# Designing a minibinder for a Cx9C protein

How can a small helical protein grip a surface where hydrophobic side chains lie among charged and polar ones? It has to cover the former without leaving the latter short of partners. That is the problem posed by mitochondrial Cx9C motif-containing protein 4 from Pezizomycotina.

Target: MGTSVEETVKQDPPCHSKACAIQDCIQKNGYNEAKCQDQIDALYACCELFYKRQGRDARTVSCPKPNLLDLRIKQRKEEKEKGNNGPLYHEPKRR

Starting binder: DYYKILYIMLELVFKHTDKPKAIEYFSKKFIETINEVRNEKDEELKKDYVFEFYQLVYNYINQ

Computed backbone of the complex, before any changes:
């Protein structure tokens, strides 16, 4: 972090503004992440595009590494399914 | 090592702010990360969890 050779690292991290928007939203909303989910989704979308364009070996300080990104997106989708709970797959609650 | 790294990062937050809600938020994130690392068998994913917490702390301190 923060080395002098380093100028190239500081000038333009991919998806930087999306990470900043999350921090801004969290601080404005009393550190309640639930109010900032749109900003988090926007970051994940940016990160998916970043890896699609640059390959999964590319890195930016703004994005989770690819395997964790995939897991976080999956977790997010599962949380939405619980909250929405209307899907046909919940019809057999007894198995 | 992972736990020591995470603890050092949390201490940086405590030195940076006295705000109770910020302290509570980062403490919660710290505990969540500890649990993810402890329950994970994939060494690379453990590193990913630690790095994610680092990114969160870094963005907060350097805003």

Every structure and outcome here comes from computation, not experiment. Each variant is compared with the parent sequence, the best design so far. Replacements are in the binder, and the residues they contact are the target's.

## 1. D48P

Problem: Asp48, in helix 3, packs against Lys65 and Leu68 and forms a salt bridge with Lys65. How is predicted binding affected by D48P?

Solution: Negatively. Proline keeps the packing but loses the bridge, and binder Tyr49 leaves Leu71. Lacking a backbone NH, proline probably disturbs the helix.

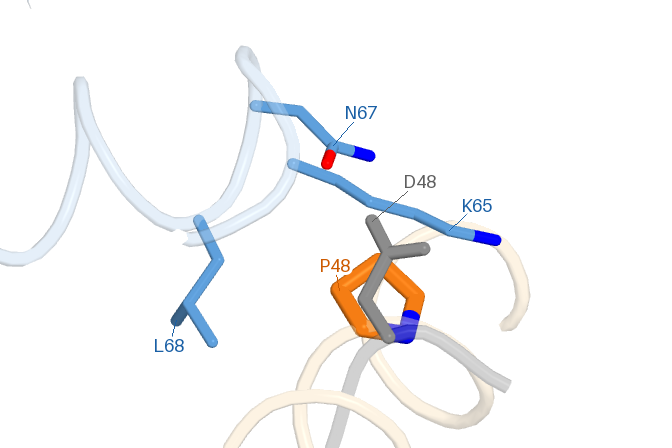
D48P near Lys65, Asn67 and Leu68, with the old side chain gray, the new one orange and target residues blue. Each close-up shows one of several predicted models, with close polar atoms joined by dashes; the discussion ignores those that don't recur across predictions.

## 2. N59I

Problem: Asn59, late in helix 3, rests against Gln23. With N59I, would the modelled complex be more or less stable?

Solution: More stable, so N59I is carried forward. Isoleucine reaches Ala19 and Cys20 as well, and the binder's backbone gains hydrogen bonds to Gln23. A hydrophobic side chain likely suits this small nonpolar patch.

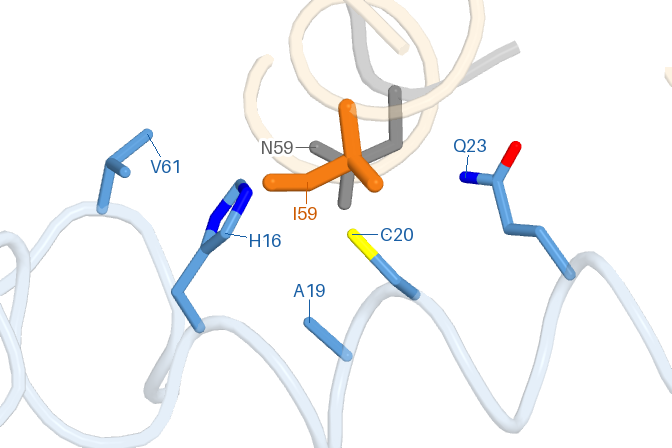
N59I near Ala19, Cys20 and Gln23.

## 3. N39D, I59V and Y60R

Problem: Asn39, in helix 2, has no steady contact, Ile59 covers Ala19, Cys20 and Gln23, and Tyr60's backbone hydrogen-bonds to Gln23. Is the N39D/I59V/Y60R variant a predicted downgrade?

Solution: Yes, a downgrade. Asp39 stays clear of the target, Val59 keeps the same partners, and Arg60 only grazes Gln23, Gln27 and Tyr31. No single replacement can be blamed.

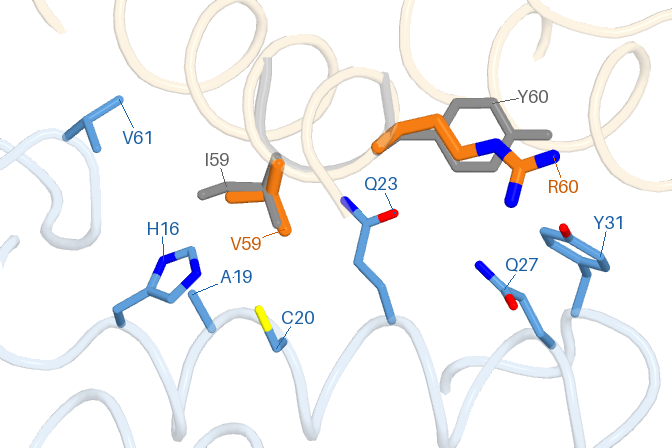
I59V and Y60R near Ala19, Cys20, Gln23, Gln27 and Tyr31.

## 4. Y60L

Problem: Tyr60 sits near the end of helix 3, its backbone bonded to Gln23. What does Y60L do to predicted binding?

Solution: It weakens it. Leucine loses that bond and hardly reaches Gln23, Gln27 or Tyr31. Tyrosine may help position this end of the helix.

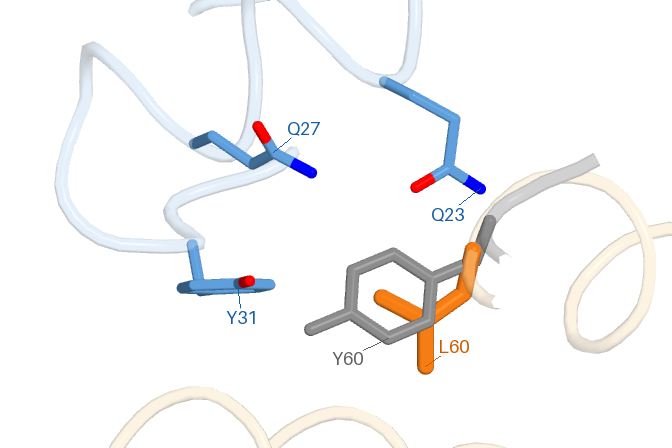
Y60L near Gln23, Gln27 and Tyr31.

## 5. Y60I

Problem: If Y60I replaced that same Gln23-bonded tyrosine, would the modelled complex gain or lose stability?

Solution: It would lose a great deal. Isoleucine makes only glancing contact, binder Leu56 loses its backbone bond to Gln23, and binder Tyr25 leaves Ile26. Branching close to the backbone may unsettle the local packing.

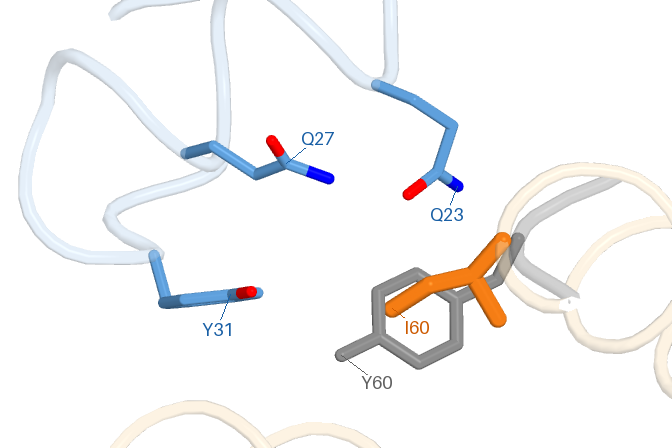
Y60I near Gln23, Gln27 and Tyr31.

## 6. F26Y

Problem: Phe26, in helix 2, makes no lasting contact with the target. Should F26Y count as a predicted downgrade?

Solution: No, an upgrade, and it joins the parent sequence. The added hydroxyl hydrogen-bonds to Gln23, probably anchoring helix 2 while preserving the ring. Binder Tyr60 gives up its bond to Gln23, while binder Gln63 gains one to Cys20's backbone.

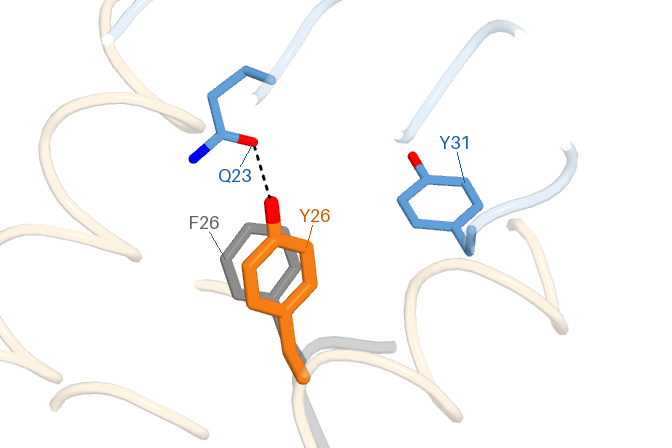
F26Y near Gln23 and Tyr31.

## 7. L45M, Y49I and F51L

Problem: In helix 3, Leu45 and Tyr49 lie against Leu68, and Phe51 against Lys65. How do L45M, Y49I and F51L together affect predicted binding?

Solution: Positively, and all three are kept. The old partners remain, Met45 also reaches Asn67, and binder Asp48 regains its salt bridge to Lys65. Aliphatic side chains may fit this stretch better, but the credit cannot be divided.

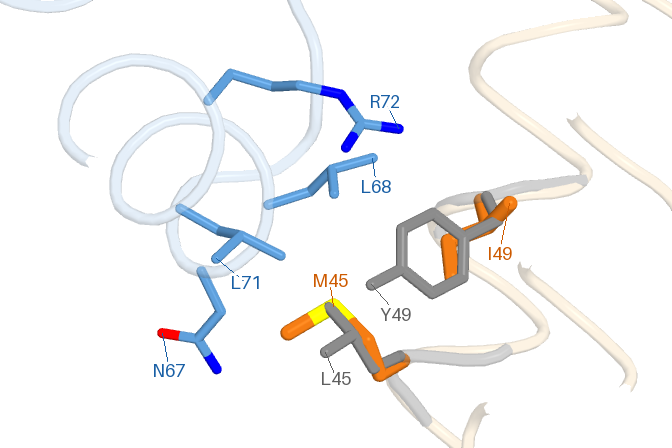
L45M and Y49I near Asn67, Leu68, Leu71 and Arg72.

## 8. Y58W

Problem: Tyr58, in helix 3, leans on Val61. Would Y58W make the modelled complex more or less stable?

Solution: About equally stable, so tyrosine stays. Tryptophan also meets only Val61, suggesting that either ring covers it adequately.

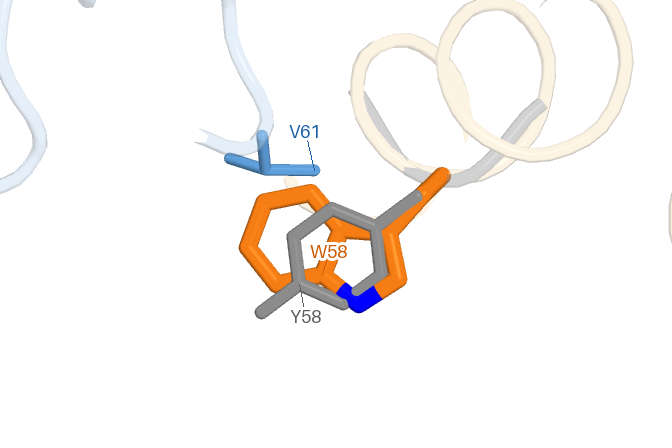
Y58W near Val61.

## 9. Y25F

Problem: Tyr25, in helix 2, packs against Ile26 and Tyr31. Is Y25F expected to be a step down from the parent sequence?

Solution: No, essentially a lateral move, and it is not adopted. Phenylalanine keeps both contacts and adds Glu33. The ring apparently matters more than the hydroxyl.

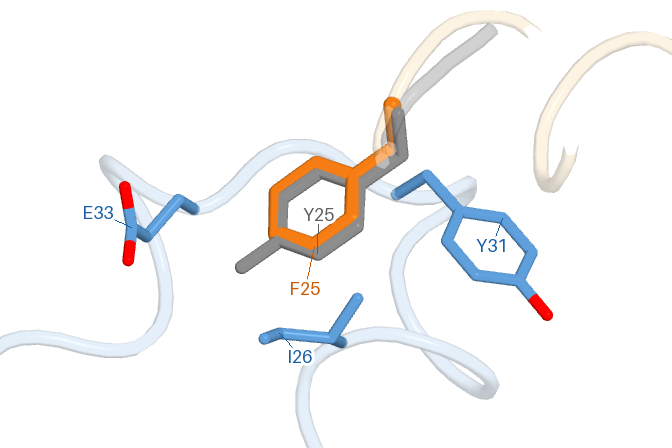
Y25F near Ile26, Tyr31 and Glu33.

## 10. L51I

Problem: Leu51, in helix 3, rests on Lys65. How is predicted binding affected by L51I?

Solution: It isn't, really, and leucine stays. Isoleucine only brushes Lys65, so this contact probably contributes little.

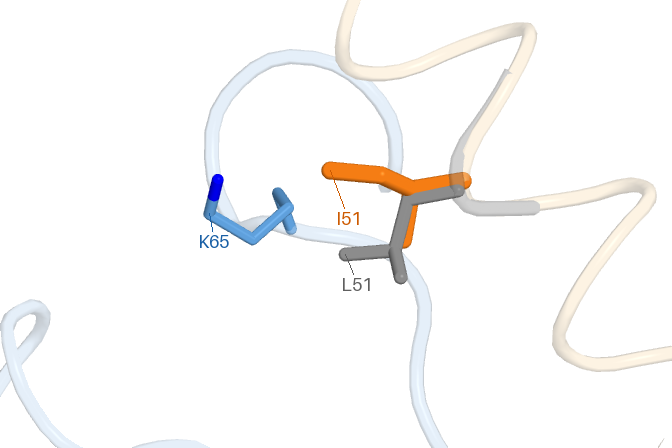
L51I near Lys65.

## 11. A22D

Problem: Ala22, in helix 2, sits against Tyr31. With A22D, would the modelled complex be more or less stable?

Solution: Less stable. Aspartate adds a hydrogen bond to Tyr31, but binder Leu56 and Ile59 lose Gln23, and binder Gln63 loses Gln27. Accommodating a polar group here may push helix 3 out of place.

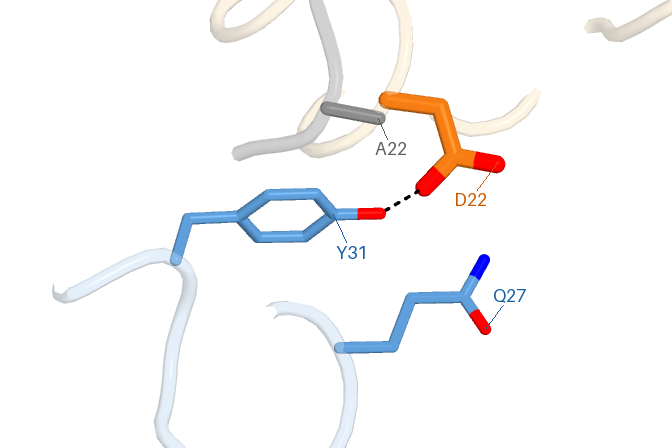
A22D near Gln27 and Tyr31.

## 12. D48N

Problem: Asp48 packs against Lys65 and Leu68 and pairs its charge with the lysine. Is D48N a predicted downgrade?

Solution: No, it performs about the same and is not kept. Asparagine retains the packing and trades the salt bridge for a hydrogen bond to Asn67, which may compensate.

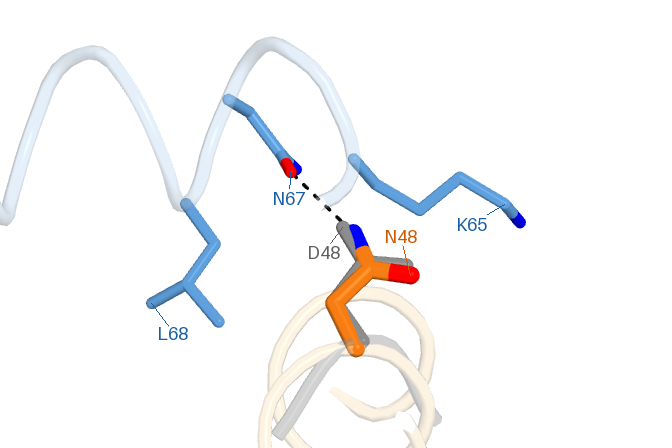
D48N near Lys65, Asn67 and Leu68.

## 13. D48S

Problem: How does predicted binding respond when D48S puts a smaller residue in that spot beside Lys65 and Leu68?

Solution: Hardly at all, so aspartate stays. Serine packs against both and also bonds to Asn67. The charge seems dispensable, which points to the backbone as proline's difficulty.

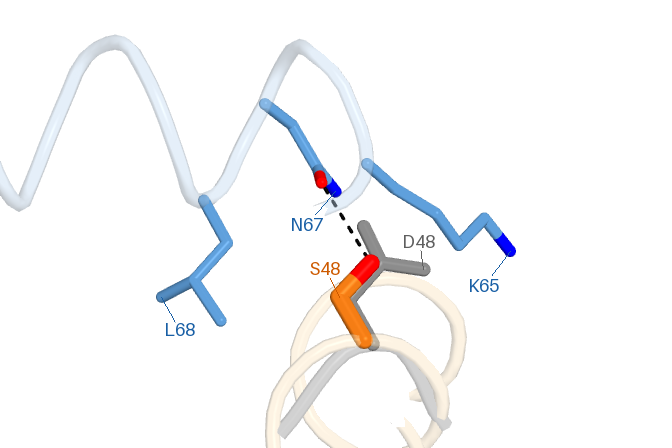
D48S near Lys65, Asn67 and Leu68.

## 14. A22S, D48E and Y60F

Problem: Ala22 touches Tyr31, Asp48 meets Lys65 and Leu68, and Tyr60 now only skims Gln23, Gln27 and Tyr31. Would A22S, D48E and Y60F together raise or lower modelled stability?

Solution: They would lower it. Ser22 hydrogen-bonds to Tyr31, Glu48 swaps the salt bridge for a bond to Leu68's backbone, and Phe60 loses touch with Tyr31. The result echoes earlier losses at binder positions 22 and 60 but isolates no cause.

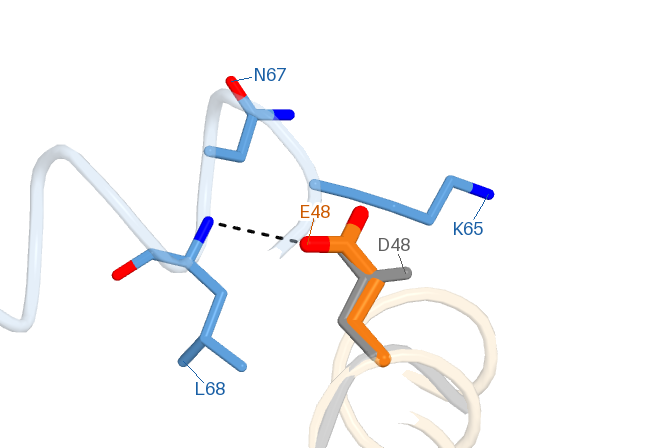
D48E near Lys65, Asn67 and Leu68.

## 15. Q55Y

Problem: Gln55, midway along helix 3, packs against Val61 and hydrogen-bonds to Cys63's backbone. Should Q55Y be considered a predicted downgrade?

Solution: Yes, a large one. Tyrosine bonds to His16 and Ser62 and packs against Ala19, Val61 and Ser62, but the Cys63 bond disappears. Binder Asp48 loses its salt bridge, binder Leu51 leaves Lys65, and binder Glu52 slips off Leu68. The bulky ring likely shifts the helix against the target's loop.

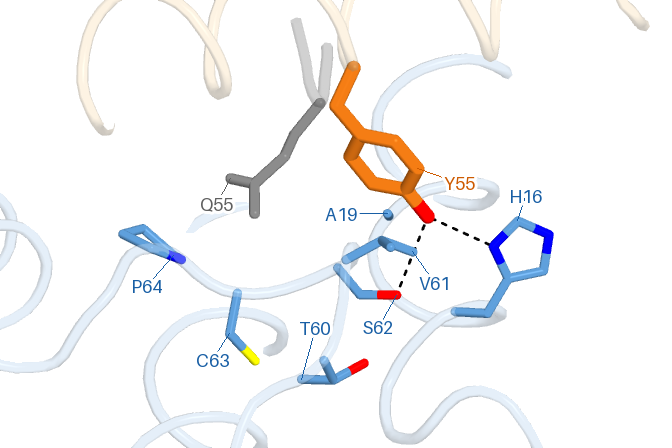
Q55Y near His16, Ala19, Val61, Ser62 and Cys63.

## 16. E32D, Y58K and Q63R

Problem: Glu32, in helix 2, has no steady contact, and Tyr58 covers Val61. The terminal Gln63 lies against Gln23 and hydrogen-bonds to Asp24, Gln27 and Cys20's backbone. How do E32D, Y58K and Q63R affect predicted binding?

Solution: Negatively. Asp32 finds no partner, Lys58 scarcely reaches Val61, and Arg63 keeps only Asp24, through a salt bridge. Lost packing, lost hydrogen bonds or both could be responsible.

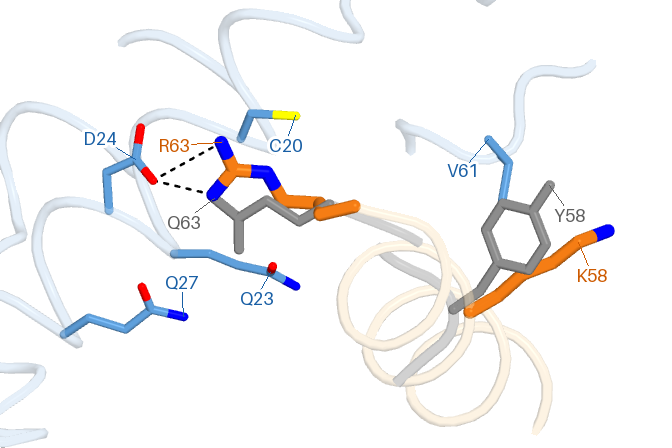
Q63R and Y58K near Cys20, Gln23, Asp24, Gln27 and Val61.

## What this target wants

The best design carries F26Y, L45M, Y49I, F51L and N59I. Its interface is confidently modelled, and it is predicted to bind far better than the starting binder.

Final binder: DYYKILYIMLELVFKHTDKPKAIEYYSKKFIETINEVRNEKDEEMKKDIVLEFYQLVYIYINQ

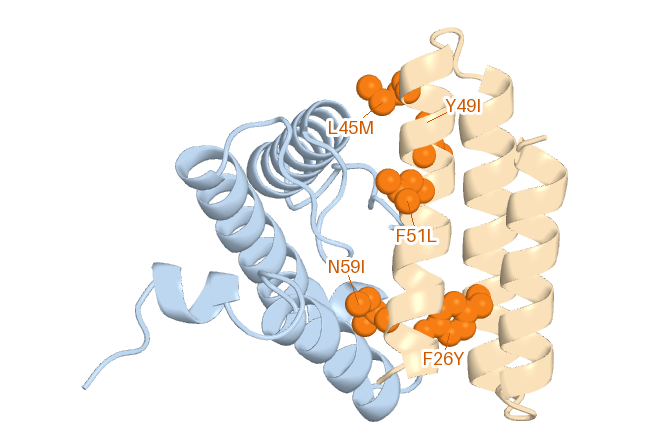
The final complex, with the target pale blue, the binder pale orange and side chains that differ from the start as orange spheres.

The predictions favor hydrophobic cover on the target's nonpolar patches: binder Ile59 over Ala19 and Cys20, aromatic rings at binder position 25 for Ile26 and Tyr31 and at 58 for Val61, and the aliphatic set at 45, 49 and 51 along Lys65 and Leu68.

They also favor well-placed polar groups: binder Tyr26 for Gln23, binder Gln55 for Cys63's backbone, and probably binder Gln63 for Asp24 and Gln27. Binder Lys29 pairs with target Glu33, and binder Glu36 and Glu52 with target Arg72, though no variant tests these bridges. Binder position 48 accepts aspartate, asparagine or serine.

In the binder, the predictions argue against proline at 48, aspartate at 22, a bulky ring at 55, and replacing Tyr60, especially with isoleucine. A new hydrogen bond appears to be worth little if it dislodges the contacts around it.